# Nanobody recognition of a Salmonella baseplate protein

The nanobody covers a patch of short strands and neighbouring loops on a Salmonella baseplate protein, where aliphatic and aromatic side chains lie among polar ones. All structures and outcomes here are computed predictions for the interface, not measurements.

Target, possibly one domain of the protein: MLRNESSQVTIGNDWTQITDGRADEVIQFYVVVDICRSPTRPAKDAPSLRYEATTVTITAPDIAWIRTVYVDSAIANIW

Starting nanobody: DVQLQASGGGSVQAGGSLRLSCVASQNIDSFLGMGWYRQVPGSQRERVALIVDGKIFYAGSVEGRFTISRDNAKNSIYLQMNNLKPEDSAVYYCRAMRSASYWGQGTQVTVSS

A model of the two together, with the target as the first chain:
Amino acid sequence: MLRNESSQVTIGNDWTQITDGRADEVIQFYVVVDICRSPTRPAKDAPSLRYEATTVTITAPDIAWIRTVYVDSAIANIW
Amino acid sequence: DVQLQASGGGSVQAGGSLRLSCVASQNIDSFLGMGWYRQVPGSQRERVALIVDGKIFYAGSVEGRFTISRDNAKNSIYLQMNNLKPEDSAVYYCRAMRSASYWGQGTQVTVSS
Repeated sequence: MLRNESSQVTIGNDWTQITDGRADEVIQFYVVVDICRSPTRPAKDAPSLRYEATTVTITAPDIAWIRTVYVDSAIANIW
Repeated sequence: DVQLQASGGGSVQAGGSLRLSCVASQNIDSFLGMGWYRQVPGSQRERVALIVDGKIFYAGSVEGRFTISRDNAKNSIYLQMNNLKPEDSAVYYCRAMRSASYWGQGTQVTVSS
């Protein structure tokens, strides 16, 4: 039985970095979010894609940022 | 408390097949997802195959050769591994997630050329 780092990330209305570009990541969320790929923290009005609750793959070397749209806070799961 | 037991590893020649099993101590319908990972000593643990939200994801290196499946009645997931290559040699771990990640102890797969 192996124990590791938390695979859950709290996300809010501000951009949260969800990947670091080192590997492909599978991200699961249960609320509407915006996702933006950027090597640095995006501006508040940066172009982004809006997703309803789903699971997405972010491929290396992209660095992805995520934010909630309608709720103040939610959990995103990292697979 | 969730416990996962992985089994089915072993030694096989390149081109051969193995089937891994992972049995959960609780009803797997309660999990947000499950999957298989592998690790070679000295390397990071690598994602192999997932079932999350009814969707299946494969690492590019195994797509077309490996198949993940689940059997709710047996509280199990499986990994059918065909056309095995030496680079598939690793310890394979199953993972389930609910309030936290739970990991099995792993099963060794060794593929000789």

Numbering is sequential along each chain and follows no antibody scheme. Replacements are always in the binder. Each design is built on the running best, initially the starting nanobody, and compared with it.

## 1. G33R

G33R puts a long, charged side chain in CDR1, where glycine only grazes target W79. In this variant, the predicted interaction with the target is weakened. No reliable binding mode emerges, perhaps because arginine lacks room here, and the starting nanobody remains the running best.

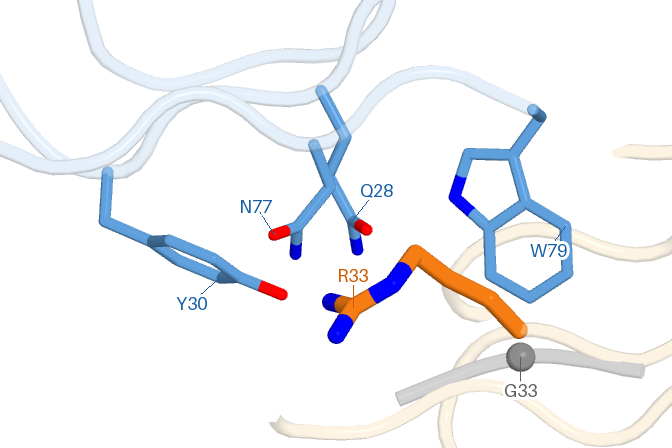
G33R laid onto the earlier pose near target Q28, Y30, N77 and W79, with the old side chain gray, the new one orange and target residues blue. Throughout, dashed lines are the polar contacts of just the one model drawn; the description keeps to bonds found in a majority of the models.

## 2. F57H/M97K

F57 in CDR2 rests against target V26 and T55, and M97 in CDR3 against target N77 and W79. Should F57H/M97K be adopted, the target is expected to be held more weakly. The complex is too uncertain to assign contacts, and the pair is dropped. Burying a lysine charge may be costly, though this design cannot separate the replacements.

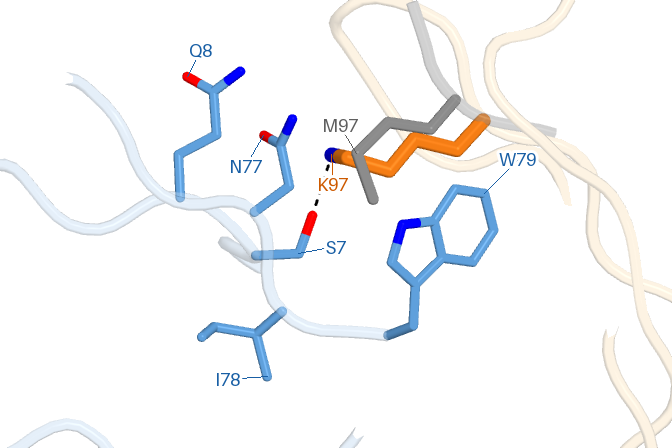
M97K with target S7, Q8, N77, I78 and W79.

## 3. L32V/V52Y

L32 in CDR1 lies against target Y30 and hydrogen-bonds through its backbone to target Q28, while V52 in CDR2 touches target Q28 and W79. L32V/V52Y weakens predicted affinity and is discarded. With the binder's placement unresolved, either lost reach at 32 or excess bulk at 52 could be responsible.

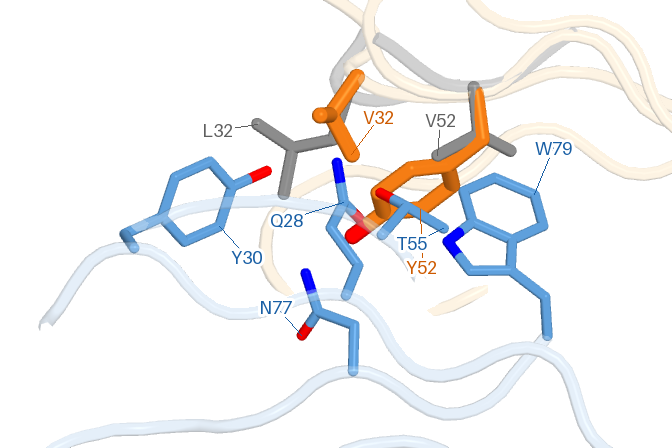
L32V/V52Y laid onto the earlier pose near target Q28, Y30, T55, N77 and W79.

## 4. G33S/S99T

G33 skims target W79, and S99 in CDR3 skims target Q8. In the G33S/S99T variant, the modelled interaction is weakened, so neither replacement is kept. No dependable pose is found. Together with G33R, this suggests that position 33 tolerates side chains poorly, although S99T may contribute.

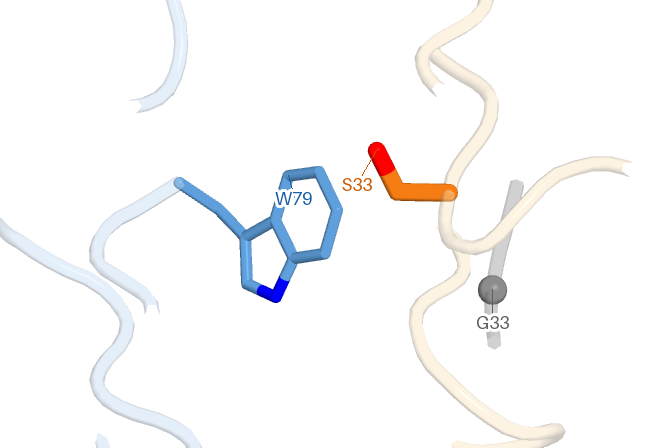
G33S beside target W79.

## 5. V52L

V52L lengthens the hydrophobic side chain that meets target Q28 and W79. With this replacement, the target is predicted to be held more tightly, and the design becomes the running best.

L52 keeps the W79 contact but leaves Q28. Binder M97 gains contact with target Q8, while binder D53 stops leaning on target Q28 and loses its hydrogen bond to target T55. Leucine may fit the tryptophan's broad ring better, but the contacts alone do not explain the gain.

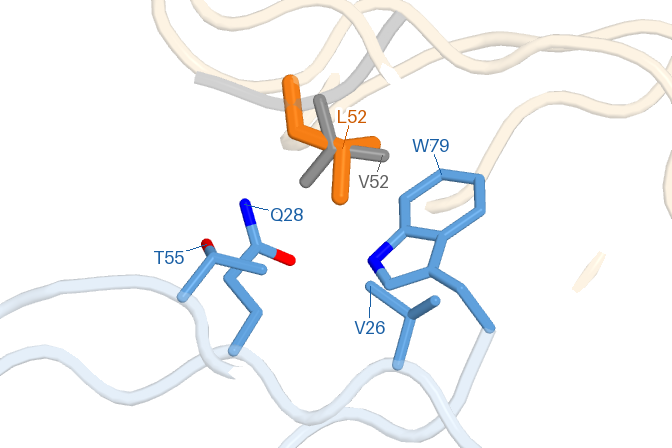
V52L with target V26, Q28, T55 and W79.

## 6. L50M/R98S

L50 in CDR2 sits against target V26 and W79, and the backbone of R98 in CDR3 hydrogen-bonds to target Q8. L50M/R98S sharply weakens predicted affinity, and the running best stands. The binding geometry is uncertain. The longer methionine may fit poorly, or serine may alter the loop that presents that backbone bond.

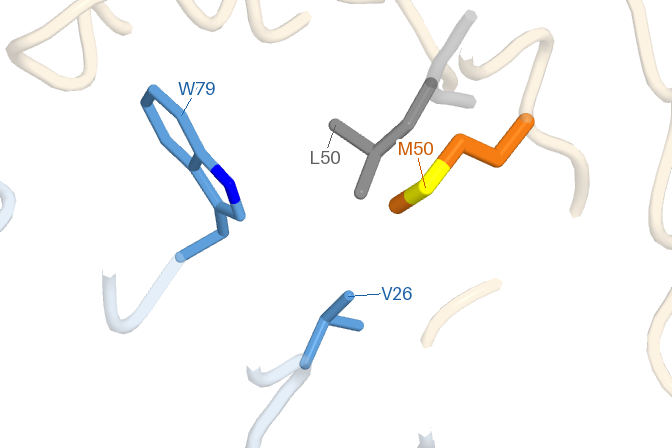
L50M with target V26 and W79.

## 7. F57H

F57H exchanges the ring now touching target T55 for a smaller, polar one. In this variant, the computed interaction is essentially preserved, and the running best is unchanged.

H57 contacts target V26 and hydrogen-bonds to target T55, which binder L52 also reaches. The new bond may simply offset the loss of hydrophobic surface. This result points toward M97K as the liability in design 2, although that design had V52.

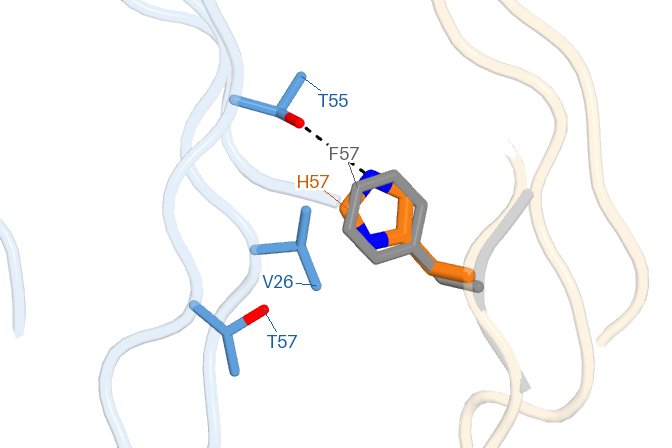
F57H with target V26, T55 and T57.

## 8. L32F/L50Y

Aromatic rings replace L32, which meets target Q28 and Y30, and L50, which meets target V26 and W79. Should L32F/L50Y be adopted, the target is expected to be held far more weakly. The complex has no trustworthy arrangement, and the pair is dropped. Either ring could crowd a space that leucine already fills.

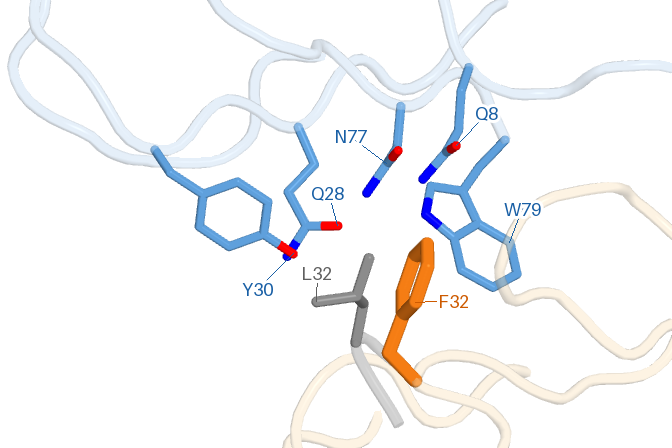
L32F with target Q8, Q28, Y30, N77 and W79.

## 9. F31L/S99N

F31 in CDR1 has no persistent target contact, and S99 only brushes target Q8. F31L/S99N improves predicted affinity, and both replacements enter the running best. L31 still makes no lasting contact, and N99 remains marginal at Q8. An effect on loop shape is possible, but the contacts offer no explanation and neither replacement can be singled out.

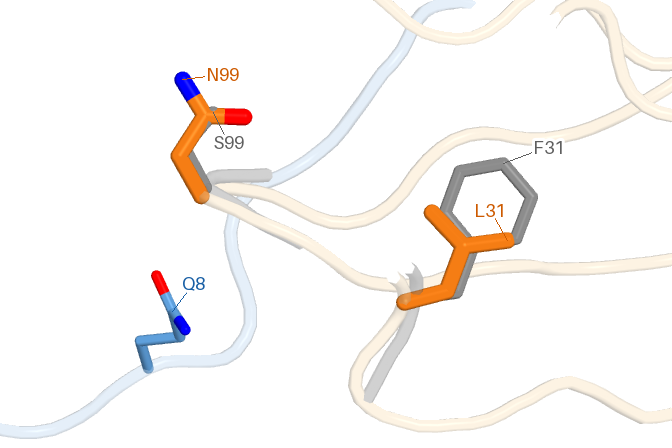
F31L/S99N with target Q8.

## 10. A100G/S101D

In the running best, CDR3 residues A100 and S101 make only glancing contact with target Q8 and S7, respectively. In the A100G/S101D variant, the predicted interaction is strengthened, and the pair is carried forward.

G100 stays at the fringe of Q8, while D101 lies against S7 and hydrogen-bonds to it. A carboxylate is a good acceptor for serine, and glycine may help the loop position it, though their shares of the gain are unknown.

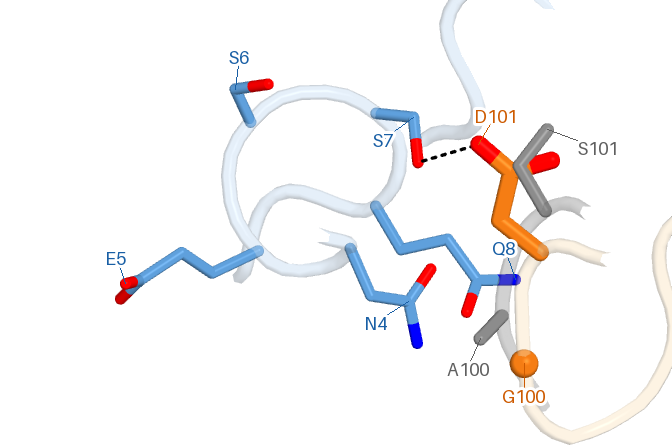
A100G/S101D with target N4, E5, S6, S7 and Q8.

## 11. K55R/F57H

K55 in CDR2 hydrogen-bonds to target T54, and F57 touches target V26 and T55. With K55R/F57H, the target is expected to be held about equally tightly, so the running best stays.

R55 loses the hydrogen bond and merely grazes T54 and T55. H57 again contacts V26 and bonds to T55, which binder L52 also touches. Since F57H alone changes little, the lysine's bond is probably a minor contributor.

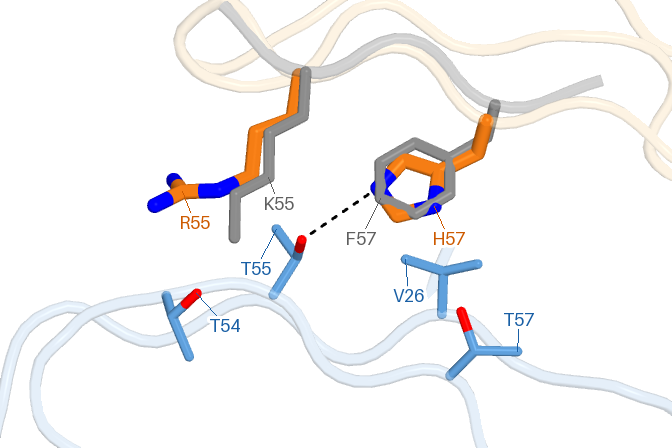
K55R/F57H with target V26, T54, T55 and T57.

## 12. L52S/R95W

L52 and the CDR3 residue R95 both lie against target W79, and R95 also hydrogen-bonds to the backbone of target I78. L52S/R95W greatly weakens predicted affinity and is set aside. No credible pose remains. Serine removes hydrophobic surface and tryptophan lacks arginine's flexible reach, so either could undermine the fit around W79.

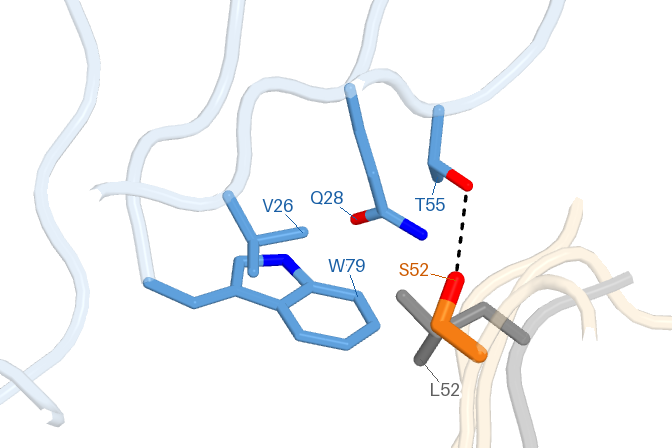
L52S with target V26, Q28, T55 and W79.

## 13. L50V/F57H

L50 touches target V26 and W79, while F57 touches target V26 and T55. In the L50V/F57H variant, the modelled interaction is strengthened, making this the running best.

V50 retains W79 and gives up V26. H57 contacts V26 and hydrogen-bonds to T55, which binder L52 now touches too. Because F57H is roughly neutral in designs 7 and 11, the gain probably comes from valine or from the combination. A shorter side chain may let its neighbours settle closer.

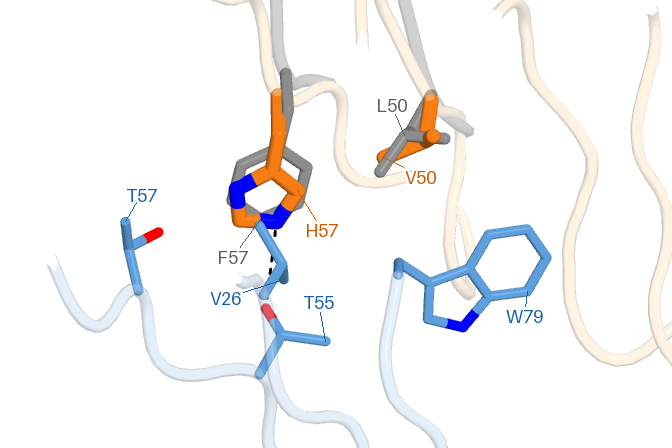
L50V/F57H with target V26, T55, T57 and W79.

## 14. D53P/R95Y

D53 in CDR2 now hydrogen-bonds to target Q28 and Y30 and rests against the latter, while R95 engages target W79 and the I78 backbone. Should D53P/R95Y be adopted, the predicted hold on the target becomes far weaker, and the pair is not kept. The binder cannot be placed reliably. Proline cannot reproduce the aspartate's bonds, and tyrosine is unlikely to match the arginine's.

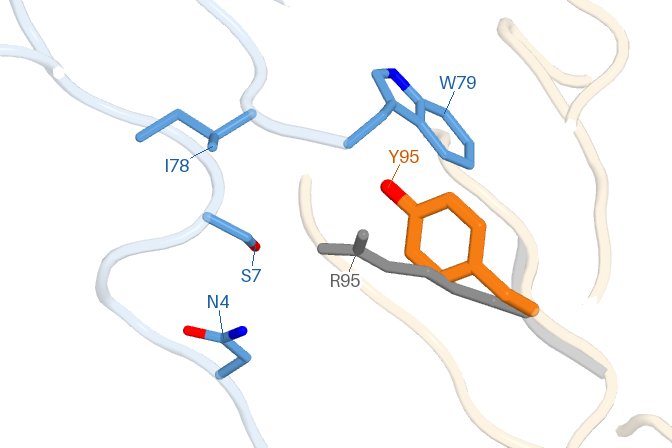
R95Y laid onto the earlier pose near target N4, S7, I78 and W79.

## 15. L52I/D53K

L52 contacts target T55 and W79, and its neighbour D53 bonds to target Q28 and Y30. L52I/D53K markedly weakens predicted affinity, leaving the running best in place.

I52 keeps both contacts and adds Q28, but K53 loses the hydrogen bonds and only skims Q28. Binder R98 and G100 also lose backbone hydrogen bonds to target Q8. Exchanging a short acceptor for a long cation is the likelier cause, although isoleucine's different branching may contribute.

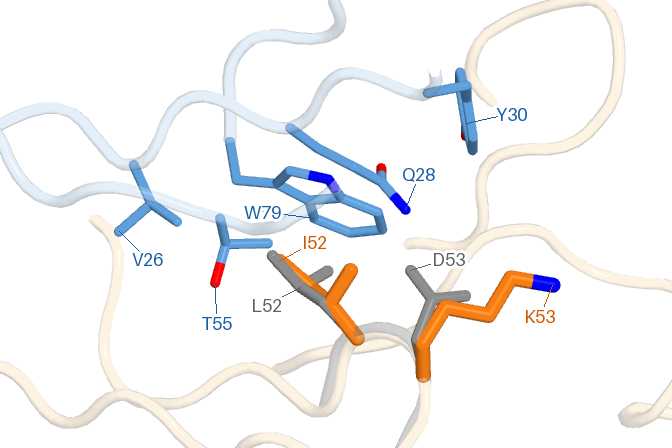
L52I/D53K with target V26, Q28, Y30, T55 and W79.

## 16. L32M/R95H

L32 meets target Q28 and Y30, and R95 spans target W79 and the I78 backbone. In the L32M/R95H variant, the computed interaction is greatly weakened, and both replacements are discarded. The pose is again unresolved. Histidine may be too short to reach I78, or methionine may fit Y30 less well.

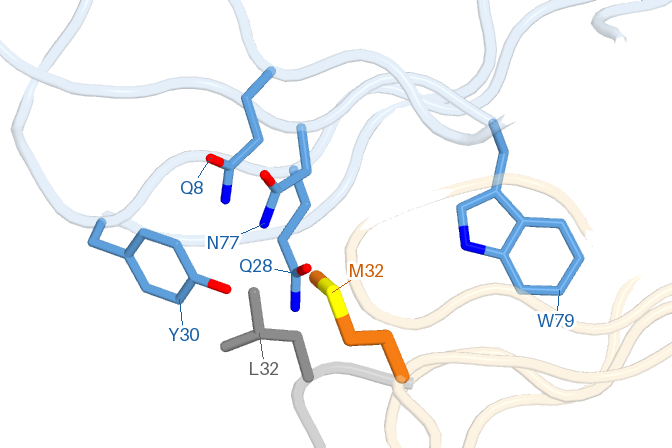
L32M with target Q8, Q28, Y30, N77 and W79.

## What the target wants from a binder

The overall best is design 13, carrying F31L/L50V/V52L/F57H/S99N/A100G/S101D. Its interface is modelled with confidence, and it is predicted to bind far better than the starting nanobody.

Final sequence: DVQLQASGGGSVQAGGSLRLSCVASQNIDSLLGMGWYRQVPGSQRERVAVILDGKIHYAGSVEGRFTISRDNAKNSIYLQMNNLKPEDSAVYYCRAMRNGDYWGQGTQVTVSS

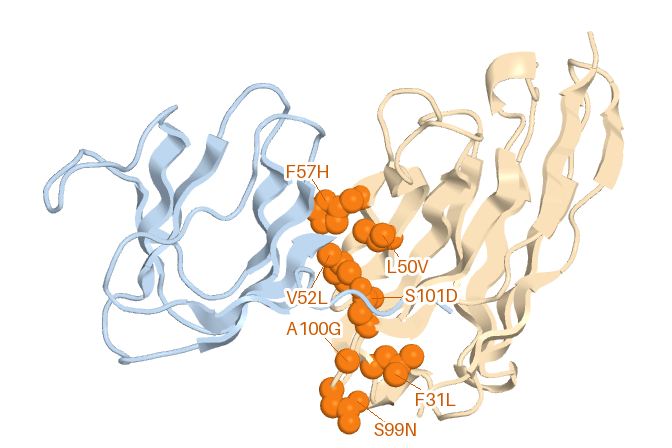
The final complex, with the target pale blue, the binder pale orange and side chains that differ from the start as orange spheres.

The predictions favor enclosing target W79 with binder Y37, V50, L52, R95 and M97, using modest aliphatic side chains at 50 and 52. Polar contacts surround this centre. Binder R47 bonds to the backbone of target D24 and W79, and R95 to that of I78. Binder L32 and D53 hold target Q28 and Y30, while H57 bonds to target T55, although phenylalanine serves about as well when only that position changes. In CDR3, the R98 and G100 backbones engage target Q8, and D101 supplies an acceptor for target S7.

The predictions disfavor adding a side chain at binder position 33, methionine or tyrosine at 50, tyrosine, serine or isoleucine at 52, lysine at 97, and replacing L32, D53 or R95. Except for G33R, these cautions come from paired replacements, so the cost of each individual change remains uncertain.